Biochemist: This site on a thiol-disulfide isomerase from Cyanophyceae mixes leucines and prolines with amides and a carboxylate. How does a 64-residue minibinder cover the greasy parts without stranding the polar ones?

The target is MSIFDRKSQPPSSHQSPNQEVLDYLAKQEMETYVLRLYVASNSLRSMRAIQRIQKLCEERLPGRYELEIVDIYQDPERLEQDQVFAVPTLIKQLPPPLQRLIGDMTDMDKLISCLDI

The starting binder is MSIWQKSFIKNTEKMIELLRAGNFSEEEKEIFRKTHKKLVKRYAGYLSEKAMRKPIEDFYKTVN

Predicted starting complex, target first:
Amino acid sequence: MSIFDRKSQPPSSHQSPNQEVLDYLAKQEMETYVLRLYVASNSLRSMRAIQRIQKLCEERLPGRYELEIVDIYQDPERLEQDQVFAVPTLIKQLPPPLQRLIGDMTDMDKLISCLDI
Amino acid sequence: MSIWQKSFIKNTEKMIELLRAGNFSEEEKEIFRKTHKKLVKRYAGYLSEKAMRKPIEDFYKTVN
């Protein structure tokens, strides 16, 4: 029984501690996602995008993510470095590859597929 | 040190810790080798061979 699975599992014959480790490796659960969400403060679109991404991370990546909210008025140098030209924009920096998603963060299937979560 | 190098080292060290804490057959160790090769491939566009050399050496010293 994996320590990450709080729901009951069907009975199975002969689980081993080694199999739990191998399953953990196969699911790549050891990697932490590092995400940045570029927003403009005082924007309702930005506040909703923040809420959507926070919910998605807690549902799909519990305990395995770091989310930074970058306000373009507070740190404009970050926009040039990451070539962000619209807000909201979500950047996945880890794990590789680097990915960028632009928009309101409303298409959950696209987010899940592009972030590989 | 870059965010990619720190992450590559951290992930490699986690695999080493799992290997040291367990007792794996040669077939099971091959799964570790395949997983680490995938990790190396994923980071190769972001890290030089020199940056990856020490963690790779430590991994193979442990799994072999």

Structural biologist: It lays two helices and nearby loops across the site. All structures and effects here come from computation, not experiment. Each mutant is built on, and compared with, the best design so far.

Biochemist: Take R42E. In the binder's second helix, Arg42 forms a salt bridge with target Glu31 and rests on target Pro96. Gain, loss or neutral for binding?

Structural biologist: Neutral, as predicted, so Arg42 stays. Glu42 still meets Pro96, though it puts like charge near Glu31. The salt bridge seems dispensable, or other shifts compensate.

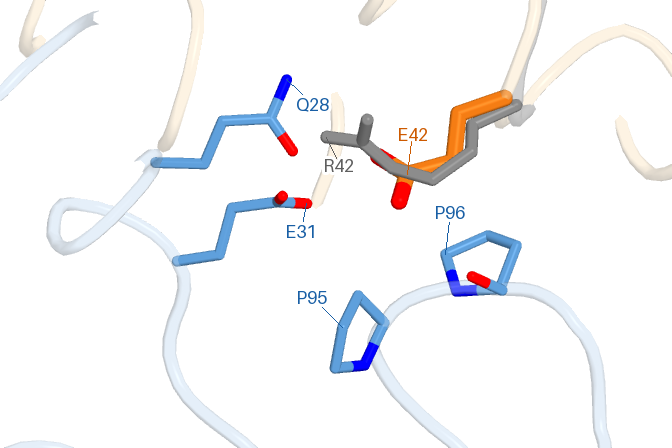
R42E near target Glu31 and Pro96, with the old side chain gray, the new one orange and target residues blue. Throughout, dashed lines are the polar contacts of just the one model drawn; the text goes by what most predictions agree on, which may be fewer bonds.

Biochemist: Suppose we swap in S7W, where the binder's first helix touches target Leu94. An upgrade?

Structural biologist: No, a large predicted downgrade. Trp7 reaches target Thr32 as well as Leu94, but its indole is probably too bulky for the space.

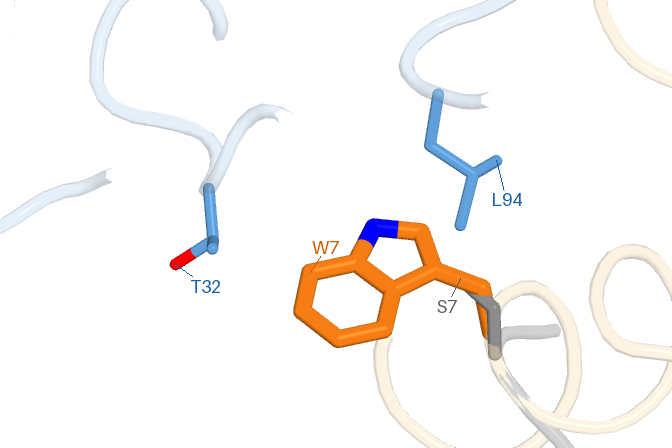
S7W beside target Thr32 and Leu94.

Biochemist: In M15Q/F24W/I31M/Y43V, binder Met15 gives up its place on target Leu25 and Met30, Phe24 on Asn18 and Val21, Ile31 on Leu22, and Tyr43 on Leu94 and Pro96. Is binding diminished?

Structural biologist: Yes, greatly, in the prediction. No reliable bound arrangement emerges, so I can't describe new contacts or blame any one swap.

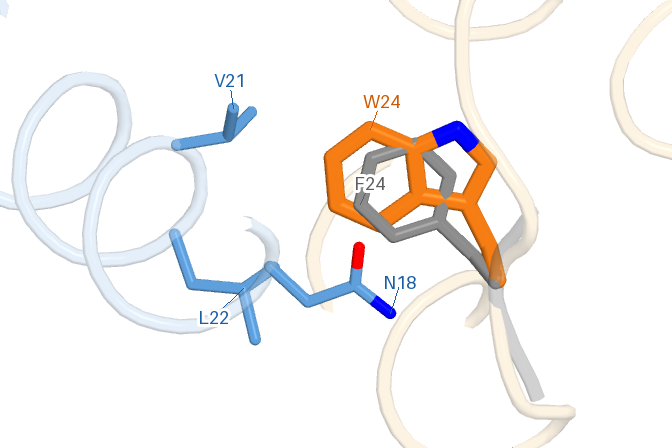
F24W, overlaid on the earlier design's pose, near target Asn18, Val21 and Leu22.

Biochemist: Does M15I, changing only that first-helix methionine against target Leu25 and Met30, sacrifice binding strength?

Structural biologist: No, predicted strength improves, and this becomes the best design so far. Ile15 keeps only Met30. Binder Lys14 leaves target Tyr24 and hydrogen-bonds to the Met30 backbone, while binder Arg42 bonds to target Gln28. A shorter, stiffer hydrophobe may let its neighbors settle better.

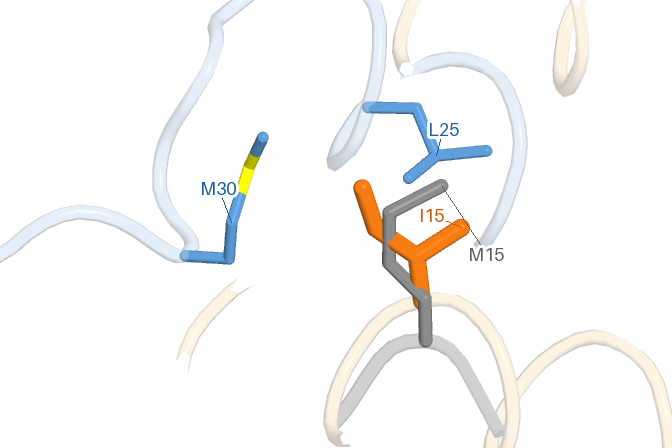
M15I beside target Leu25 and Met30.

Biochemist: Now N23A/I31D/Y43F/Y46E. The binder's Asn23 backbone bonds to target Asn18, Ile31 touches Leu22, and Tyr43 touches Pro96. Its Tyr46 covers target Pro96, Pro97 and Leu98, bonding to that leucine's backbone. Gain, loss or neutral?

Structural biologist: A heavy predicted loss, with no trustworthy placement of the binder. Carboxylates against hydrophobic surface are plausible culprits, but the swaps can't be separated.

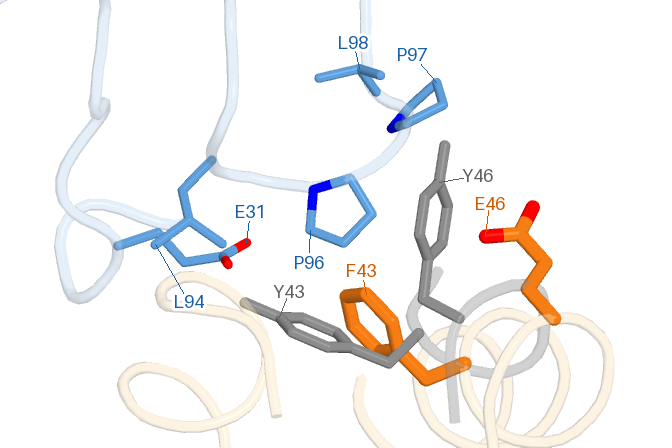
Y46E and Y43F, overlaid on the earlier pose, near target Leu94, Pro96, Pro97 and Leu98.

Biochemist: Glu28, in the binder's second helix, hydrogen-bonds to target Asn18 and lies against it and Leu22. Would E28M be an upgrade?

Structural biologist: No, a steep computed downgrade. Met28 touches both residues but loses the hydrogen bond, suggesting that packing alone is insufficient here.

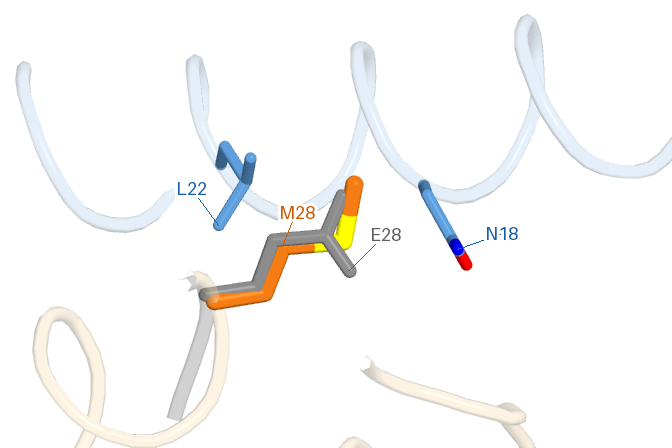
E28M beside target Asn18 and Leu22.

Biochemist: Binder Arg42 now engages target Gln28, Glu31 and Pro96. Is binding diminished with R42I?

Structural biologist: Yes, sharply, by prediction. Ile42 retains only Pro96, and binder Lys14 loses its bond to target Met30. Since glutamate was tolerated, the missing salt bridge is an unlikely full explanation. A branched hydrophobe may sit badly among polar neighbors.

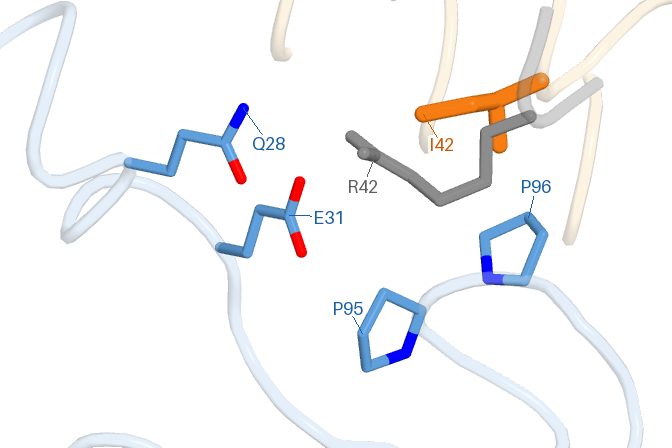
R42I near target Gln28, Glu31 and Pro96.

Biochemist: E28V/T35A/R42L/Y43S replaces binder Glu28 at target Asn18 and Leu22, Thr35 at Leu25, Arg42 at Gln28, Glu31 and Pro96, and Tyr43 at Pro96. Does it sacrifice strength?

Structural biologist: Yes, much predicted strength goes, and the docking becomes uncertain. Losing Glu28's carboxylate may contribute, but nothing isolates it here.

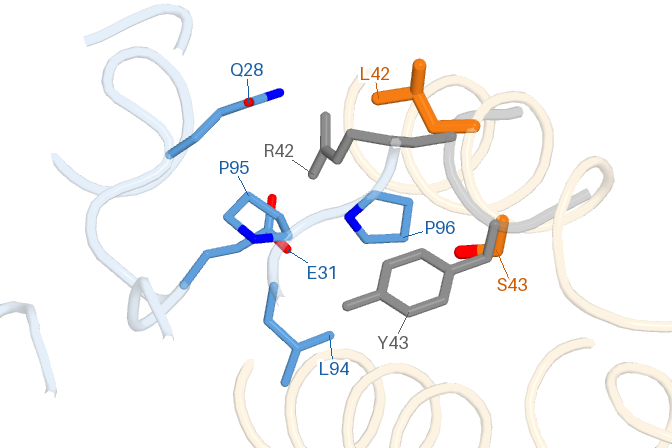
R42L and Y43S, overlaid on the earlier pose, near target Gln28, Glu31, Leu94 and Pro96.

Biochemist: And R42S, replacing the same arginine at target Gln28, Glu31 and Pro96? Gain, loss or neutral?

Structural biologist: A predicted gain, and we carry it forward. Ser42 only grazes Pro96. Binder Trp4 now packs against target Gln93 and Leu94, and binder Lys38 against target Gln28, although Lys14's backbone contact goes. I infer that a small polar residue lets the surrounding surfaces fit better.

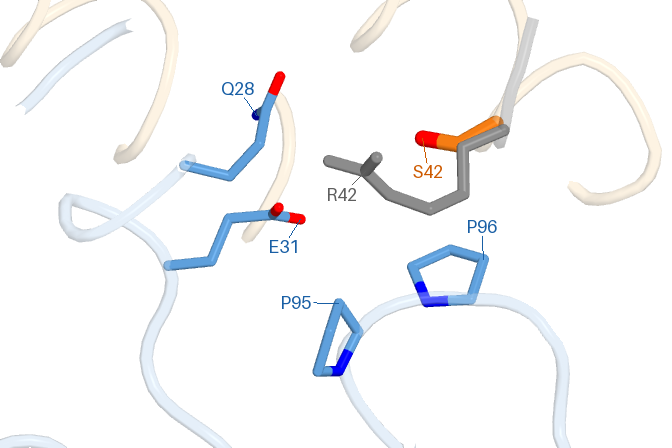
R42S near target Gln28, Glu31 and Pro96.

Biochemist: Suppose we make K50E in the binder's third helix, where Lys50 has no lasting target contact. An upgrade?

Structural biologist: No, the prediction is more of a wash, so it isn't adopted. Glu50 also stays clear of the target, which probably explains the indifference.

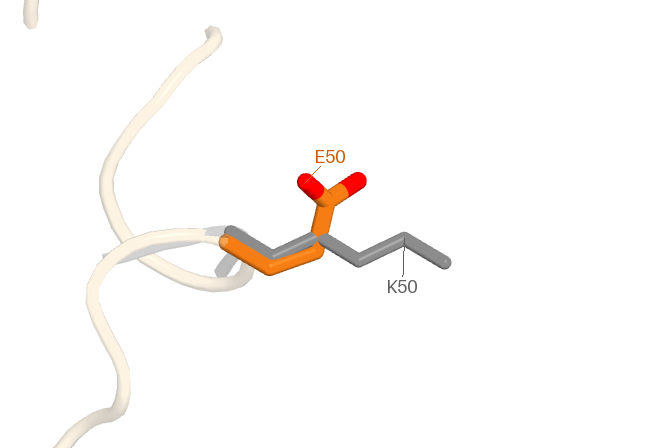
K50E, with no target residue close enough to draw.

Biochemist: Back to binder Ser7, against target Leu94. Is binding diminished with S7N?

Structural biologist: Yes, predicted binding falls. Asn7 still touches Leu94, and binder Asn11 gains a hydrogen bond to target Glu31. Even an amide may be too large, or too polar, beside this leucine.

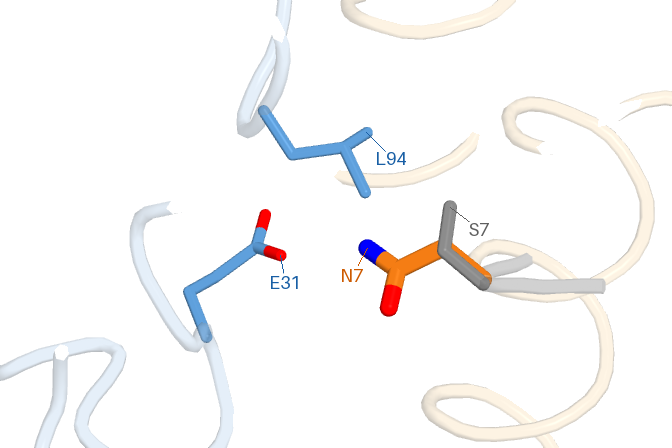
S7N near target Glu31 and Leu94.

Biochemist: Consider W4Y/S7A/L18I/K50E. Binder Trp4 packs against target Gln93, Leu94 and Pro96, Ser7 against Leu94, and Leu18 against Val21 and Tyr24, while Lys50 stands apart. Is strength sacrificed?

Structural biologist: No, modelled strength improves, making this the best design so far. Tyr4 hydrogen-bonds to Gln93 and keeps Leu94 and Pro96, Ala7 keeps Leu94, Ile18 keeps only Tyr24, and Glu50 remains uninvolved. Binder Lys14 regains its bond to target Met30, and binder Thr35 bonds to the target's Leu25 backbone and Gln28. K50E was neutral alone, so the first-helix swaps are likelier causes, though I can't choose among them.

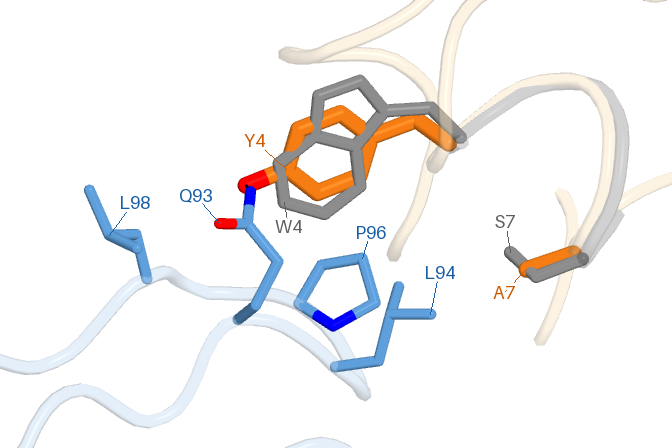
W4Y and S7A near target Gln93, Leu94, Pro96 and Leu98.

Biochemist: Y43H changes the second-helix ring lying on target Leu94 and Pro96. Gain, loss or neutral?

Structural biologist: A large predicted loss. His43 keeps only Leu94, and binder Ile3 and Tyr4 shift from that leucine toward target Val34. The smaller, more polar ring seems unable to hold this end in place.

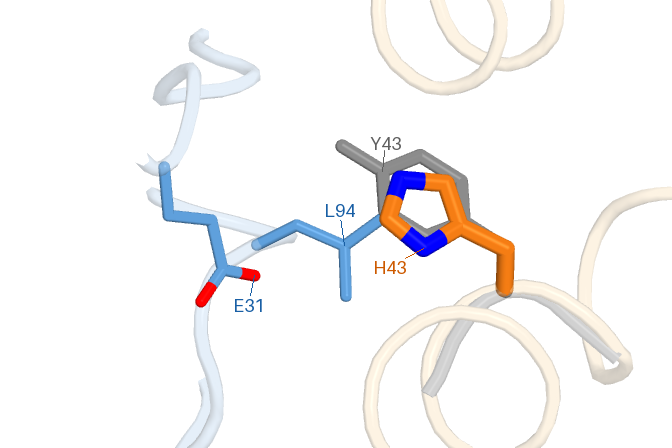
Y43H near target Glu31 and Leu94, with the old binder overlaid on the new pose.

Biochemist: Suppose we use N11S/I15R/F32M/L39R. Binder Asn11 and Leu39 touch target Glu31, Ile15 touches Met30, and Phe32 touches Leu22 and Leu25. An upgrade?

Structural biologist: No, a severe predicted downgrade. Ser11 and Met32 keep their predecessors' partners, Arg39 forms a salt bridge with Glu31, and Arg15 moves onto Leu25. Binder Lys14 and Thr35 lose their bonds to the target backbone. Charge on the hydrophobic patch could be responsible, but no swap is isolated.

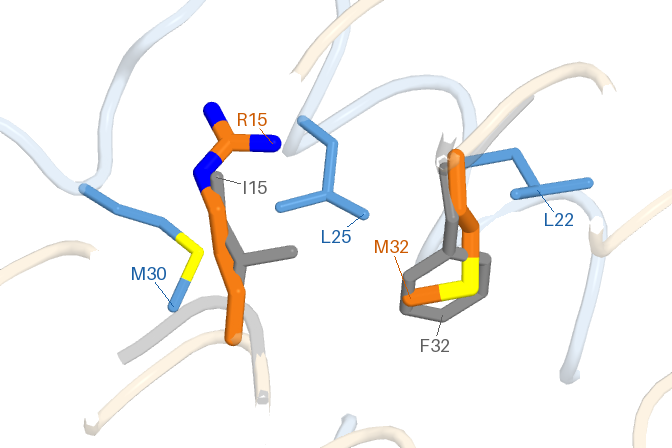
F32M and I15R beside target Leu22, Leu25 and Met30.

Biochemist: Binder Thr35 packs on target Leu25 and bonds to its backbone, while its own backbone bonds to target Gln28. Is binding diminished with T35Q?

Structural biologist: Yes, it is predicted to weaken. Gln35 touches target Leu25 and Ala26 but makes neither bond. Binder Asn11 and Tyr43 gain bonds to target Glu31, apparently without compensating. Threonine's short reach probably suits the close approach.

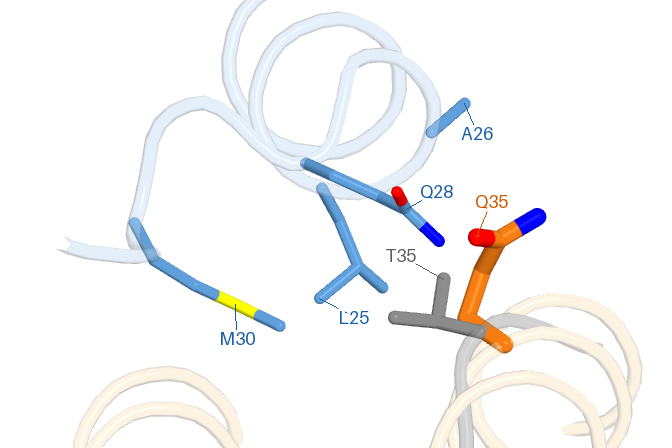
T35Q near target Leu25, Ala26 and Gln28.

Biochemist: S2N/N23K/T35Q/K38R also replaces that threonine at target Leu25 and Gln28. Binder Ser2 has no steady partner, the Asn23 backbone bonds to target Asn18, and Lys38 leans on target Gln28. Is strength sacrificed?

Structural biologist: Yes, computed strength drops. Asn2 stays unengaged, Lys23 preserves the backbone bond, and Arg38 keeps Gln28 while bonding to the target's Ala26 backbone. Gln35 again lacks threonine's bonds, which may suffice to explain the drop.

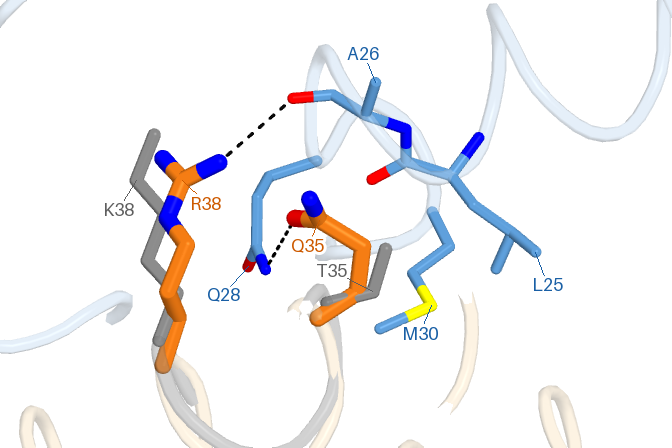
T35Q and K38R near target Leu25, Ala26 and Gln28.

Biochemist: E28K reverses the charge of the binder glutamate that bonds to target Asn18 and touches Leu22. Gain, loss or neutral?

Structural biologist: A major predicted loss. Lys28 keeps only Leu22. Binder Asn23 also lets go of Asn18, and Phe24 of target Val21. As with methionine, the result suggests that the carboxylate secures this end.

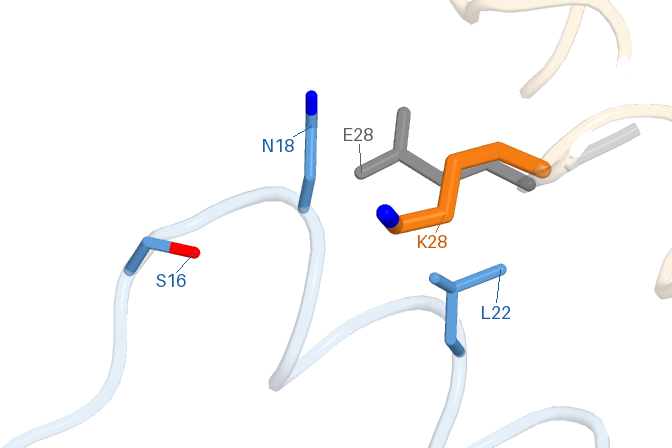
E28K near target Ser16, Asn18 and Leu22.

Biochemist: Which design comes out best overall?

Structural biologist: The one carrying W4Y/S7A/M15I/L18I/R42S/K50E. It is predicted to bind far better than the start, with a confidently modelled interface.

Its sequence is MSIYQKAFIKNTEKIIEILRAGNFSEEEKEIFRKTHKKLVKSYAGYLSEEAMRKPIEDFYKTVN

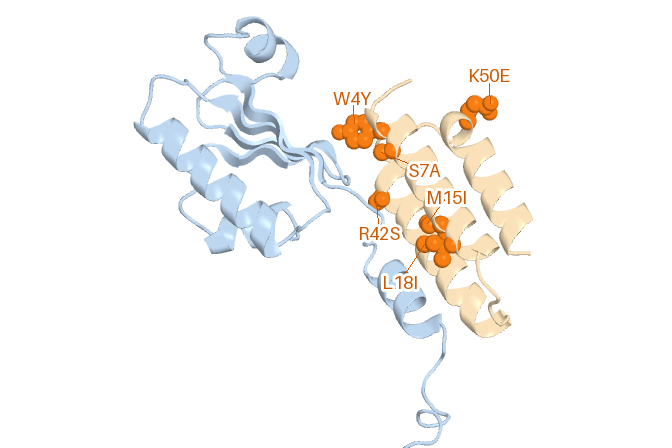
The final complex, with the target pale blue, the binder pale orange and side chains that differ from the start as orange spheres.

Biochemist: So what does this target want from a binder?

Structural biologist: The predictions favor hydrophobic cover secured by well-placed hydrogen bonds. On the binder, keep Glu28 for target Asn18, Thr35 for the Leu25 backbone, Tyr43 for Leu94 and Pro96, and a compact hydrophobe, Ile15, for Met30. Binder positions 7 and 42 do best small, as alanine and serine. Binder Tyr4, Phe24, Ile31, Phe32 and Tyr46 complete the cover, though none is tested alone.

The predictions disfavor bulk at binder position 7, isoleucine at 42, glutamine at 35, histidine at 43, and losing the carboxylate at 28. Pairing a charge with target Glu31 appears unnecessary, and extra contacts alone don't promise stronger predicted binding.